# Fitting a helical minibinder against a glycine-rich target

A lone tryptophan sits among glycines in a loop at this binding site, which also takes in neighbouring loops and a helical face of mixed polar and greasy side chains. The target is a dinitrogenase iron-molybdenum cofactor biosynthesis domain-containing protein from a Thermoprotei archaeon, and the binder is a 91-residue miniprotein.

Target sequence: MGFRGRYGYRGGRGQGAGWGGGPPFMNVNLPSLQPPPQGGIRIAVATMDDKGLSSVIAPRFARAPFMTIIDVVQGKVISVKPISNPFSQVPRGAGSGLGQWLLSIGTSVVIGPHVGPNLGMILQQAGVRIELVPPGTPVIYALRKLGIMV

Starting binder: DEEEEDEIFEEFLRLLQEAFKRFRRELEEGGNPHEVYRREYRELMRVLQQQGMAPHEFAQIFMRIFRLIFRRQIERRRRRREEEEEDEEDQ

Structure prediction before any mutation:
Amino acid sequence: MGFRGRYGYRGGRGQGAGWGGGPPFMNVNLPSLQPPPQGGIRIAVATMDDKGLSSVIAPRFARAPFMTIIDVVQGKVISVKPISNPFSQVPRGAGSGLGQWLLSIGTSVVIGPHVGPNLGMILQQAGVRIELVPPGTPVIYALRKLGIMV
Amino acid sequence: DEEEEDEIFEEFLRLLQEAFKRFRRELEEGGNPHEVYRREYRELMRVLQQQGMAPHEFAQIFMRIFRLIFRRQIERRRRRREEEEEDEEDQ
């Protein structure tokens, strides 16, 4: 009936080996960012809007409306870039897609609400620090909790 | 429907975890990190092909996640060794 020791693609959609139409986040436009500064730390924050440090933590991580990318050098914020999260409305794979993107831009720390299992697994395996913060918390308070001067 | 896709990603991530367990063990035994990386990369691609996921663009994303995580683990191990050498020199 099933074959458990050899996992193929078996979702309730699609038959046989492979995924029709490609992955659900294939057409997502991913912004390119310069690498984090040398000696610095890149922090990605799941936020509700594009107000930077004045924003608040979103209630969902992988489907947050924005990822606010914050670069920190020697404990001080040197860059704040709010980015509309292209994975917020994908039909499937938001956690894996966001995880891949966050790794590709050199993220060392994430701040947000509880993460789903796929995003969490990717971040944990990559050694990204996950800082859980209640939704609605101002970004500036979350950064100060980590000892970052804002 | 997100639950079904999560099951596919969970299986990929489980395979990834097992690959990194082997990688860590072999490096502790003196293995060459780039040789271990190339072997684990080929093995993961082979498994994805066997399950009908290679040469799918989705498999390309899985393999990119693998490469990004693997490079970070290599770099973290190298930095730990440099810190240990500095501590010994300071004694």
């Amino acid at each position: 009936m099933g074959f458990r020791g050899r996992y193929g693609y078996r979702g309730g959609r699609g038959q046989g080996a492979g995924w029709g139409g490609g992955p659900p986040f294939m057409n997502v436009n991913l912004p390119s960012l310069q690498p984090p500064p040398q000696g610095g730390i890149r922090i990605a924050v799941a936020t509700m809007d594009d107000k930077g440090l004045s924003s608040v933590i979103a209630p969902r991580f992988a489907r947050a409306p924005f990822m606010t990318i914050i670069d920190v050098v020697q404990g001080k914020v040197i860059s704040v870039k709010p980015i509309s999260n292209p994975f917020s409305q994908v039909p499937r794979g938001a956690g894996s897609g966001l995880g891949q993107w966050l790794l590709s831009i050199g993220t060392s720390v994430v701040i947000g609400p509880h993460v789903g299992p796929n995003l969490g697994m990717i971040l944990q395996q990559a050694g990204v620090r996950i800082e859980l913060v209640p939704p609605g918390t101002p970004v500036i308070y979350a950064l100060r909790k980590l000892g970052i001067m804002v | 429907d997100e639950e079904e896709e999560d099951e596919i990603f969970e299986e990929f991530l489980r395979l990834l975890q097992e690959a990194f367990k082997r990688f860590r063990r072999e490096l502790e035994e003196g293995g060459n990190p780039h040789e271990v990386y190339r072997r684990e990369y080929r093995e993961l691609m082979r498994v994805l092909q066997q399950q009908g996921m290679a040469p799918h663009e989705f498999a390309q994303i899985f393999m990119r996640i693998f490469r990004l995580i693997f490079r970070r683990q290599i770099e973290r191990r190298r930095r730990r060794r440099e810190e240990e050498e500095e501590d010994e020199e300071d004694q």

Every structure and binding outcome here comes from computation, and none has been measured. Each mutant carries substitutions in the binder and is compared with the parent, the best design up to that point.

## Helix 3 and its neighbours

The first mutant combines Q17Y, Q50E, I69M and R72I. Q17 grazes target M121 and Q125, Q50 has no steady partner, and I69 rests against target I122, Q125 and A126. R72 touches target L103 and A126 and hydrogen-bonds to the backbone of L103 and T107. Does this set strengthen binding?

Result: No, predicted binding gets weaker, and the mutant has no reliable docked position. Isoleucine cannot make arginine's side-chain hydrogen bonds, which may matter, but the four changes share the blame.

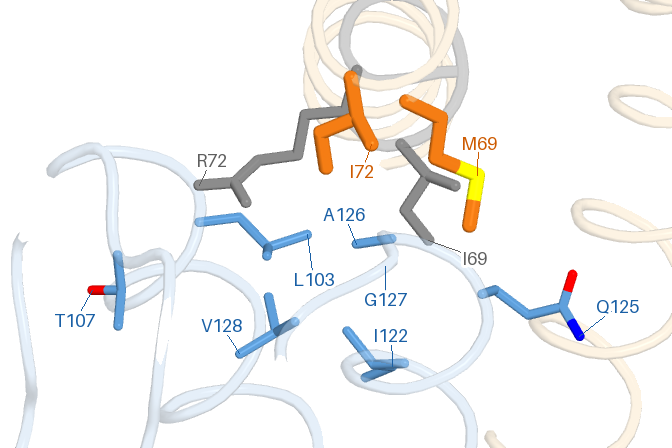
R72I and I69M laid onto the parent's pose near target L103, T107, I122 and A126, with old side chains gray, new ones orange and target residues blue. In every panel, a dashed line is a polar contact in that particular model; the text counts only contacts that most of the models share.

R64Y replaces an arginine that leans on target Q100. Is it harmful or helpful?

Result: Harmful, apparently: modelled binding weakens, and the binder's placement becomes uncertain. A rigid aromatic ring may suit this polar neighbour less well than a flexible, charged chain.

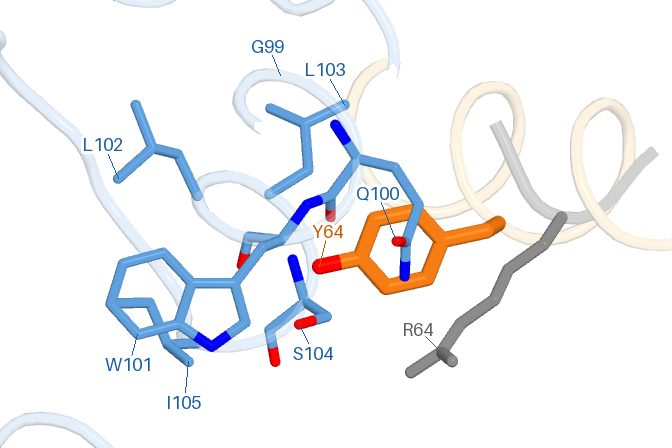
R64Y laid onto the parent's pose beside target Q100, L103 and S104.

I69P changes the isoleucine lying against target I122, Q125 and A126. True or false: this mutant would outperform the parent.

Result: False, it is predicted to underperform, and no convincing complex emerges. Proline cannot donate a backbone hydrogen bond, so it probably distorts helix 3 while also shrinking a hydrophobic contact.

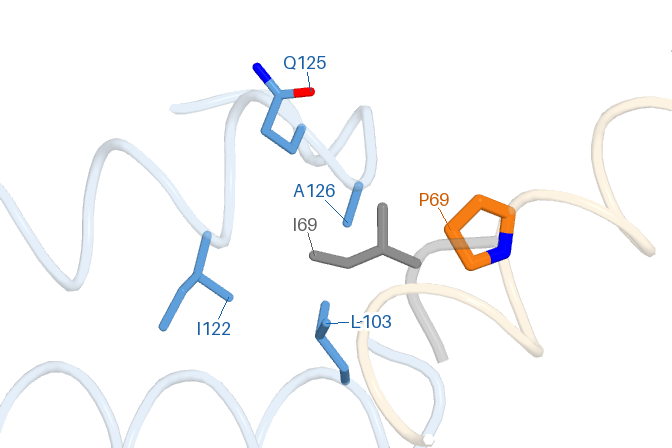
I69P laid onto the parent's pose near target L103, I122, Q125 and A126.

F58L comes paired with R76E. F58 sits against target P23 and P24, while R76 only brushes target A126 and G127. Does the pair strengthen binding?

Result: No, computed binding gets weaker, with no dependable pose to inspect. Aromatic rings often stack well on prolines, but the charge reversal at 76 could also be responsible.

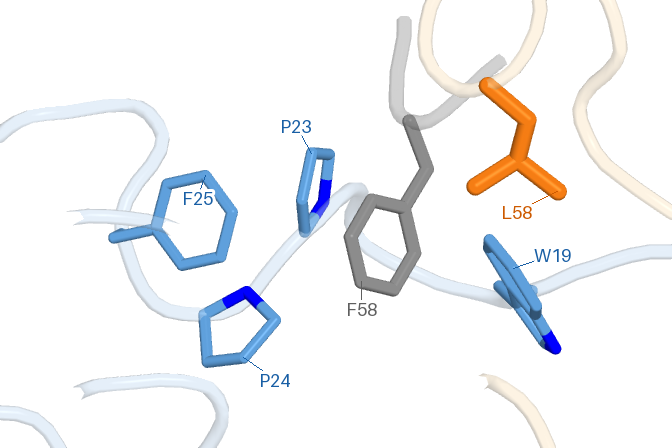
F58L laid onto the parent's pose near target W19, P23, P24 and F25.

## Helix 1 and the start of helix 3

Next come E3D and F9E. E3 has no steady partner, and F9 lies against target F25, G93 and S96. Are these substitutions harmful or helpful?

Result: Helpful, apparently, and by a large predicted margin, so this mutant becomes the parent. The binder shifts, and E9 hydrogen-bonds to target N118 and to both the side chain and backbone of S96. A carboxylate can accept bonds from these polar groups as phenylalanine cannot. D3 makes no steady contact here, so E9 is the likelier cause, though it is not tested alone.

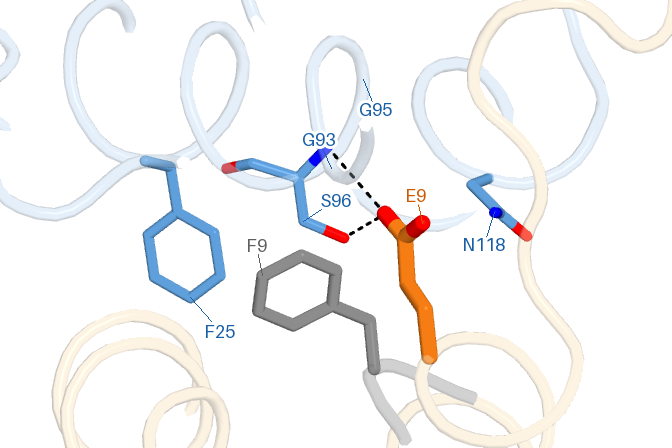
F9E among target F25, G93, S96 and N118.

E4P arrives with Q17R. In the new parent, E4 touches target A94 and Q17 touches target M121. True or false: this mutant would outperform the parent.

Result: False, it is expected to underperform badly. The pose moves, leaving P4 just skimming target R63 and G93, and R17 just skimming M121 and Q125. Binder E5 gains a hydrogen bond to target N118, but the loosening of both earlier contacts may outweigh it.

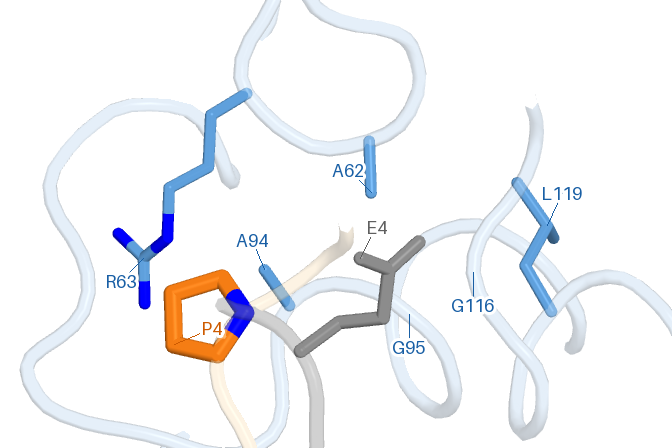
E4P near target R63, A94 and G95.

Another mutant pairs E57D with I69M. E57 meets target P23, and I69 now nestles among target L103, I122, Q125 and A126. Do these substitutions strengthen binding?

Result: No, predicted binding gets much weaker, and the binder finds no trustworthy placement. Both mutants containing I69M have lost, hinting that this patch prefers compact, branched isoleucine, although each carries other changes.

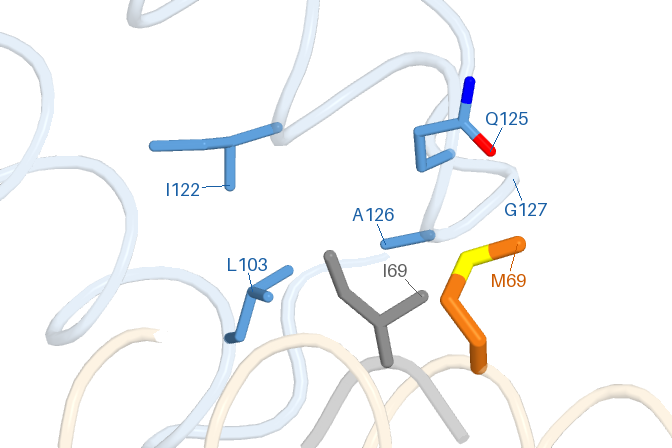
I69M laid onto the parent's pose near target L103, I122, Q125 and A126.

Now take E5S, L13M, E57P and F58Q together. E5 grazes target N118, and L13 rests on target N118, M121 and I122. E57 touches target P23, while F58 now meets target F25 and G93. Is the combination harmful or helpful?

Result: Helpful, apparently: modelled binding improves, and all four carry forward. In a shifted pose, M13 keeps leucine's partners and also reaches target S96, which E9 stops pressing against. S5 brushes target R92, P57 stays by P23, and binder Q58 and I61 meet target M26. Methionine's reach may help, and proline is usually comfortable at the start of a helix, but no single change can claim the gain.

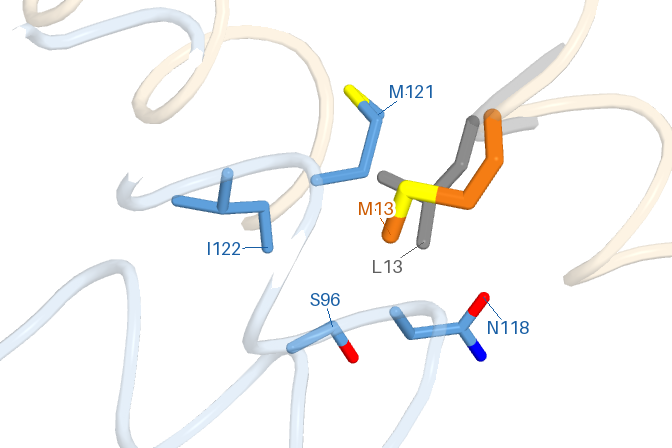
L13M beside target S96, N118, M121 and I122, with the old binder laid onto the new pose.

## Around the target's helical face

F20L swaps out a phenylalanine that rests on target Q125. True or false: this mutant would outperform the parent.

Result: True, it is predicted to outperform it, and it becomes the new parent. L20 still touches target Q125, the pose adjusts, and M13 loses touch with target S96. The smaller side chain may let helix 1 settle better, but the contacts do not explain the gain.

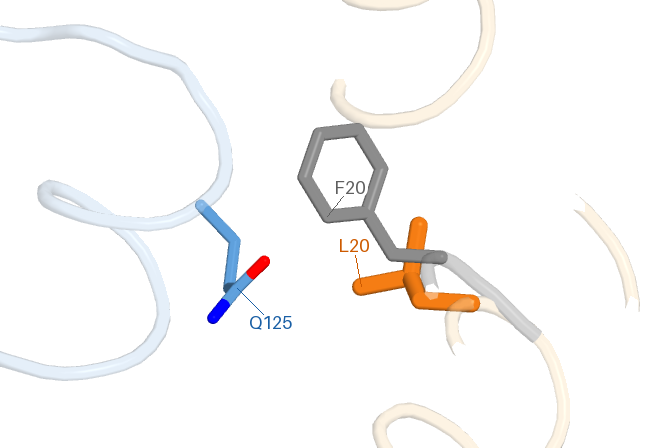
F20L beside target Q125.

R14F is combined with R72L. R14 makes only glancing contact with target Y7. R72 lies along target L103 and A126 and hydrogen-bonds to the backbone of T107. Does this pair strengthen binding?

Result: No, computed binding gets far weaker. F14 finds target R4, but L72 keeps only target A126, losing L103 and the hydrogen bond. As with R72I, a short hydrophobe probably cannot replace a long chain with a polar tip, though neither substitution is tested alone.

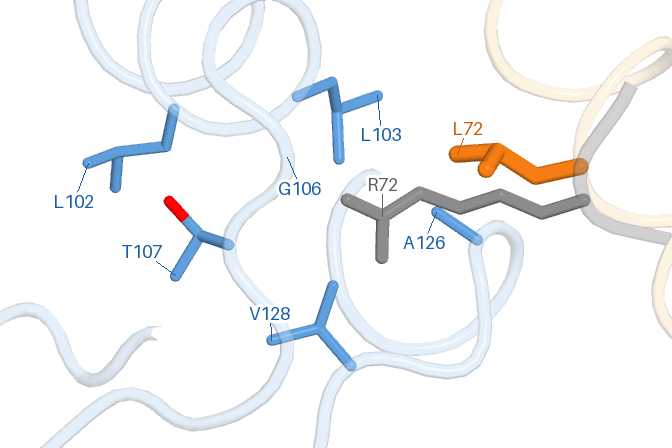
R72L near target L103, T107 and A126.

E11G and L16N alter residues that touch target Y7 and M121, respectively. Are they harmful or helpful?

Result: Harmful, apparently, with weaker predicted binding. G11 scarcely reaches target Y7. The binder shifts so that N16 and the backbone of M13 hydrogen-bond to target Q125, while P57 meets target W19 and L68 meets target Q100. Meanwhile, M13 leaves target N118, Q17 leaves target M121 and I61 leaves target Q100. The new bonds seem not to repay the lost packing, and glycine may also loosen helix 1.

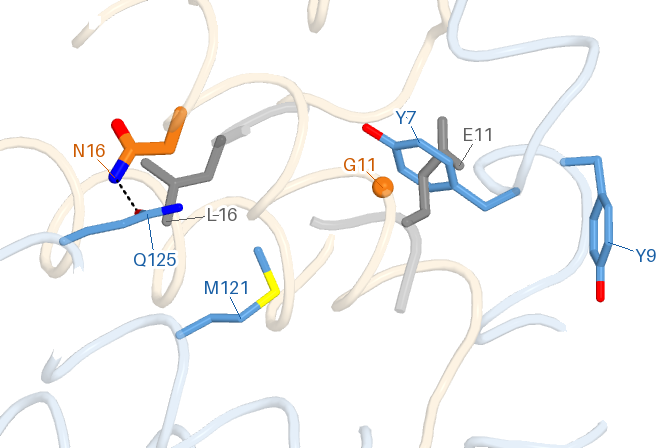
L16N and E11G near target Y7, Y9, M121 and Q125.

Q17R returns, this time with R24Q. Q17 touches target M121, and R24 hydrogen-bonds to target Q125. True or false: this mutant would outperform the parent.

Result: False, the two are expected to roughly tie, so the parent stays. R17 keeps target M121, while Q24 has no steady partner. Elsewhere, Q73 hydrogen-bonds to target Q125, D3 meets target P117 and Q58 meets target P23, perhaps offsetting that loss. The tie also suggests E4P drove the earlier large drop, although that was on a different parent.

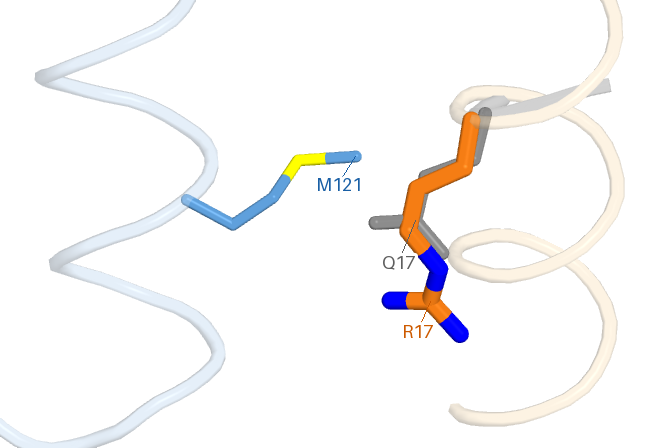
Q17R beside target M121.

## The rim and the middle of helix 3

The next mutant carries R14K, L15P, Q50I and R64Y. R14 brushes target Y7, L15 has no steady partner, Q50 touches target F3, and R64 leans on target Q100. Does this set strengthen binding?

Result: No, modelled binding gets much weaker. K14, P15 and I50 make no lasting contact, Y64 touches target P23 and Q100, and the shifted pose separates I69 from target I122. R64Y has already lost on its own, and a proline inside helix 1 plausibly adds to the damage.

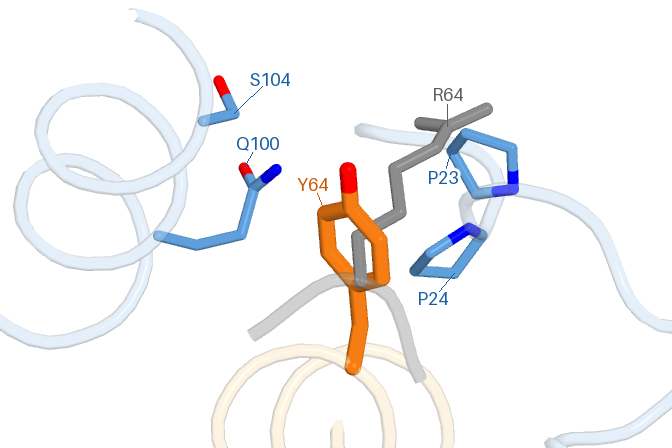
R64Y near target P23, P24, Q100 and S104.

E84N changes a residue far along helix 3 with no steady target contact. Is it harmful or helpful?

Result: Neither, apparently: predicted binding stays about the same, and the parent is kept. The pose shifts, but N84 also stays clear of the target, which probably explains the tie.

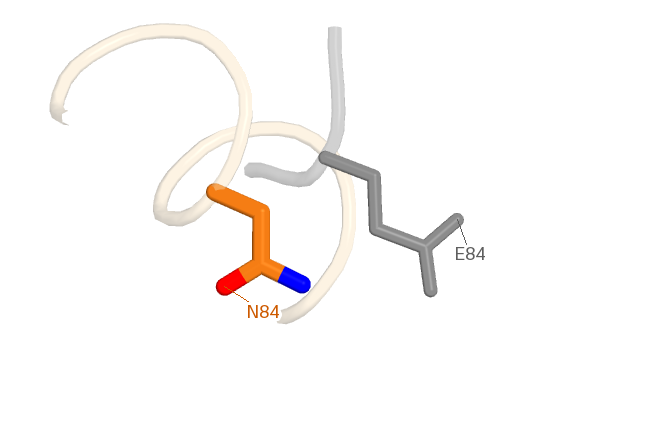
E84N, with no target residue close enough to draw.

E2D comes with Q51R. E2 skims target R60 and R63, and Q51 skims target Y7. True or false: this mutant would outperform the parent.

Result: False, the two come out about level in computed binding, and the parent stands. D2 hydrogen-bonds to the backbone of target F61, while R51 has no steady partner. Such exposed contacts may be worth little because water competes for them.

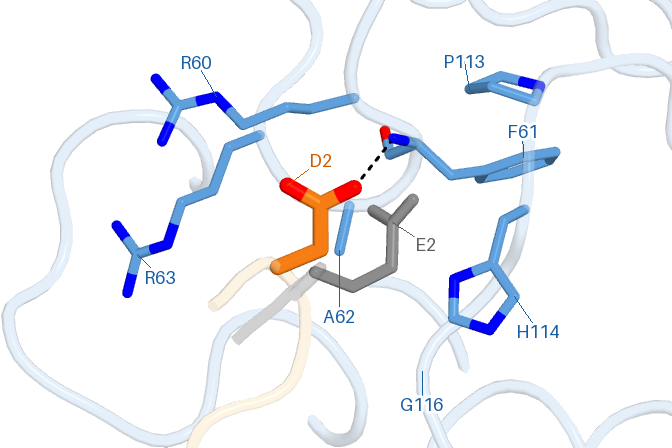
E2D near target R60, F61 and R63.

Consider E11M, V47I, H56Y and I65Y. E11 and V47 both touch target Y7, H56 rests on target W19, and I65 fits among target S96, Q100 and I122. Do these substitutions strengthen binding?

Result: No, predicted binding gets far weaker, and no reliable complex forms in the model. Tyrosine may be too bulky for the space at 65, but the other changes could contribute.

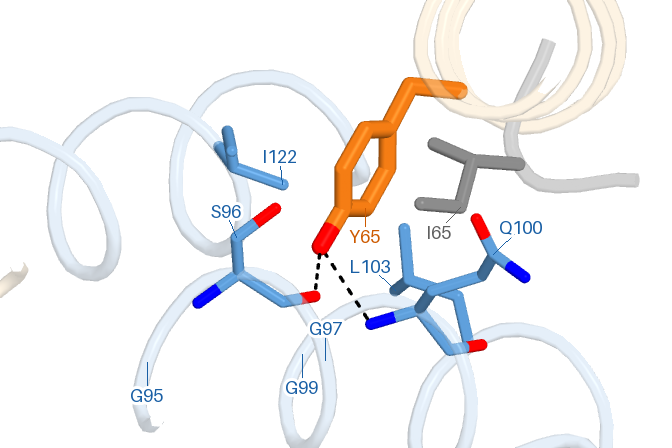
I65Y laid onto the parent's pose near target S96, Q100, L103 and I122.

## The whole interface

The best design is the F20L mutant, which differs from the start by E3D, E5S, F9E, L13M, F20L, E57P and F58Q. It is predicted to bind far better than the starting binder, with a confidently modelled interface.

Final binder: DEDESDEIEEEFMRLLQEALKRFRRELEEGGNPHEVYRREYRELMRVLQQQGMAPHPQAQIFMRIFRLIFRRQIERRRRRREEEEEDEEDQ

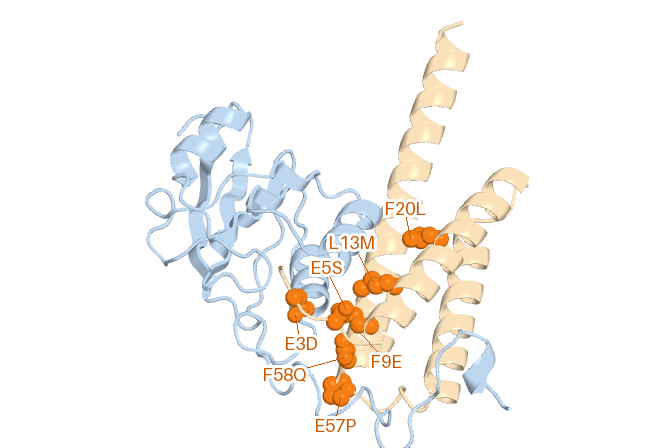
The final complex, with the target pale blue, the binder pale orange and side chains that differ from the start as orange spheres.

On helix 1, the predictions favor a hydrogen-bond acceptor at position 9, where glutamate engages target S96 and N118. They also favor aliphatic side chains along target M121, I122 and Q125, supplied by M13, L16 and L20. The clearest evidence for an individual improvement is leucine over phenylalanine at 20.

On helix 3, the favored design keeps branched hydrophobes at 61, 65, 68 and 69, covering target F25, Q100, L103, I122 and A126. Arginine appears to suit both 64, beside target Q100, and 72, where it reaches the backbone of target T107. Around the edge, binder I8, M53 and H56 meet target W19, while E11 and V47 meet target Y7.

The predictions argue against proline within a helix and tyrosine at 64. With less certainty, since these changes come in groups, they also disfavor proline at 4, asparagine at 16, tyrosine at 65, methionine at 69 and short hydrophobes at 72. The changes tried at peripheral positions 2, 51 and 84 make little predicted difference.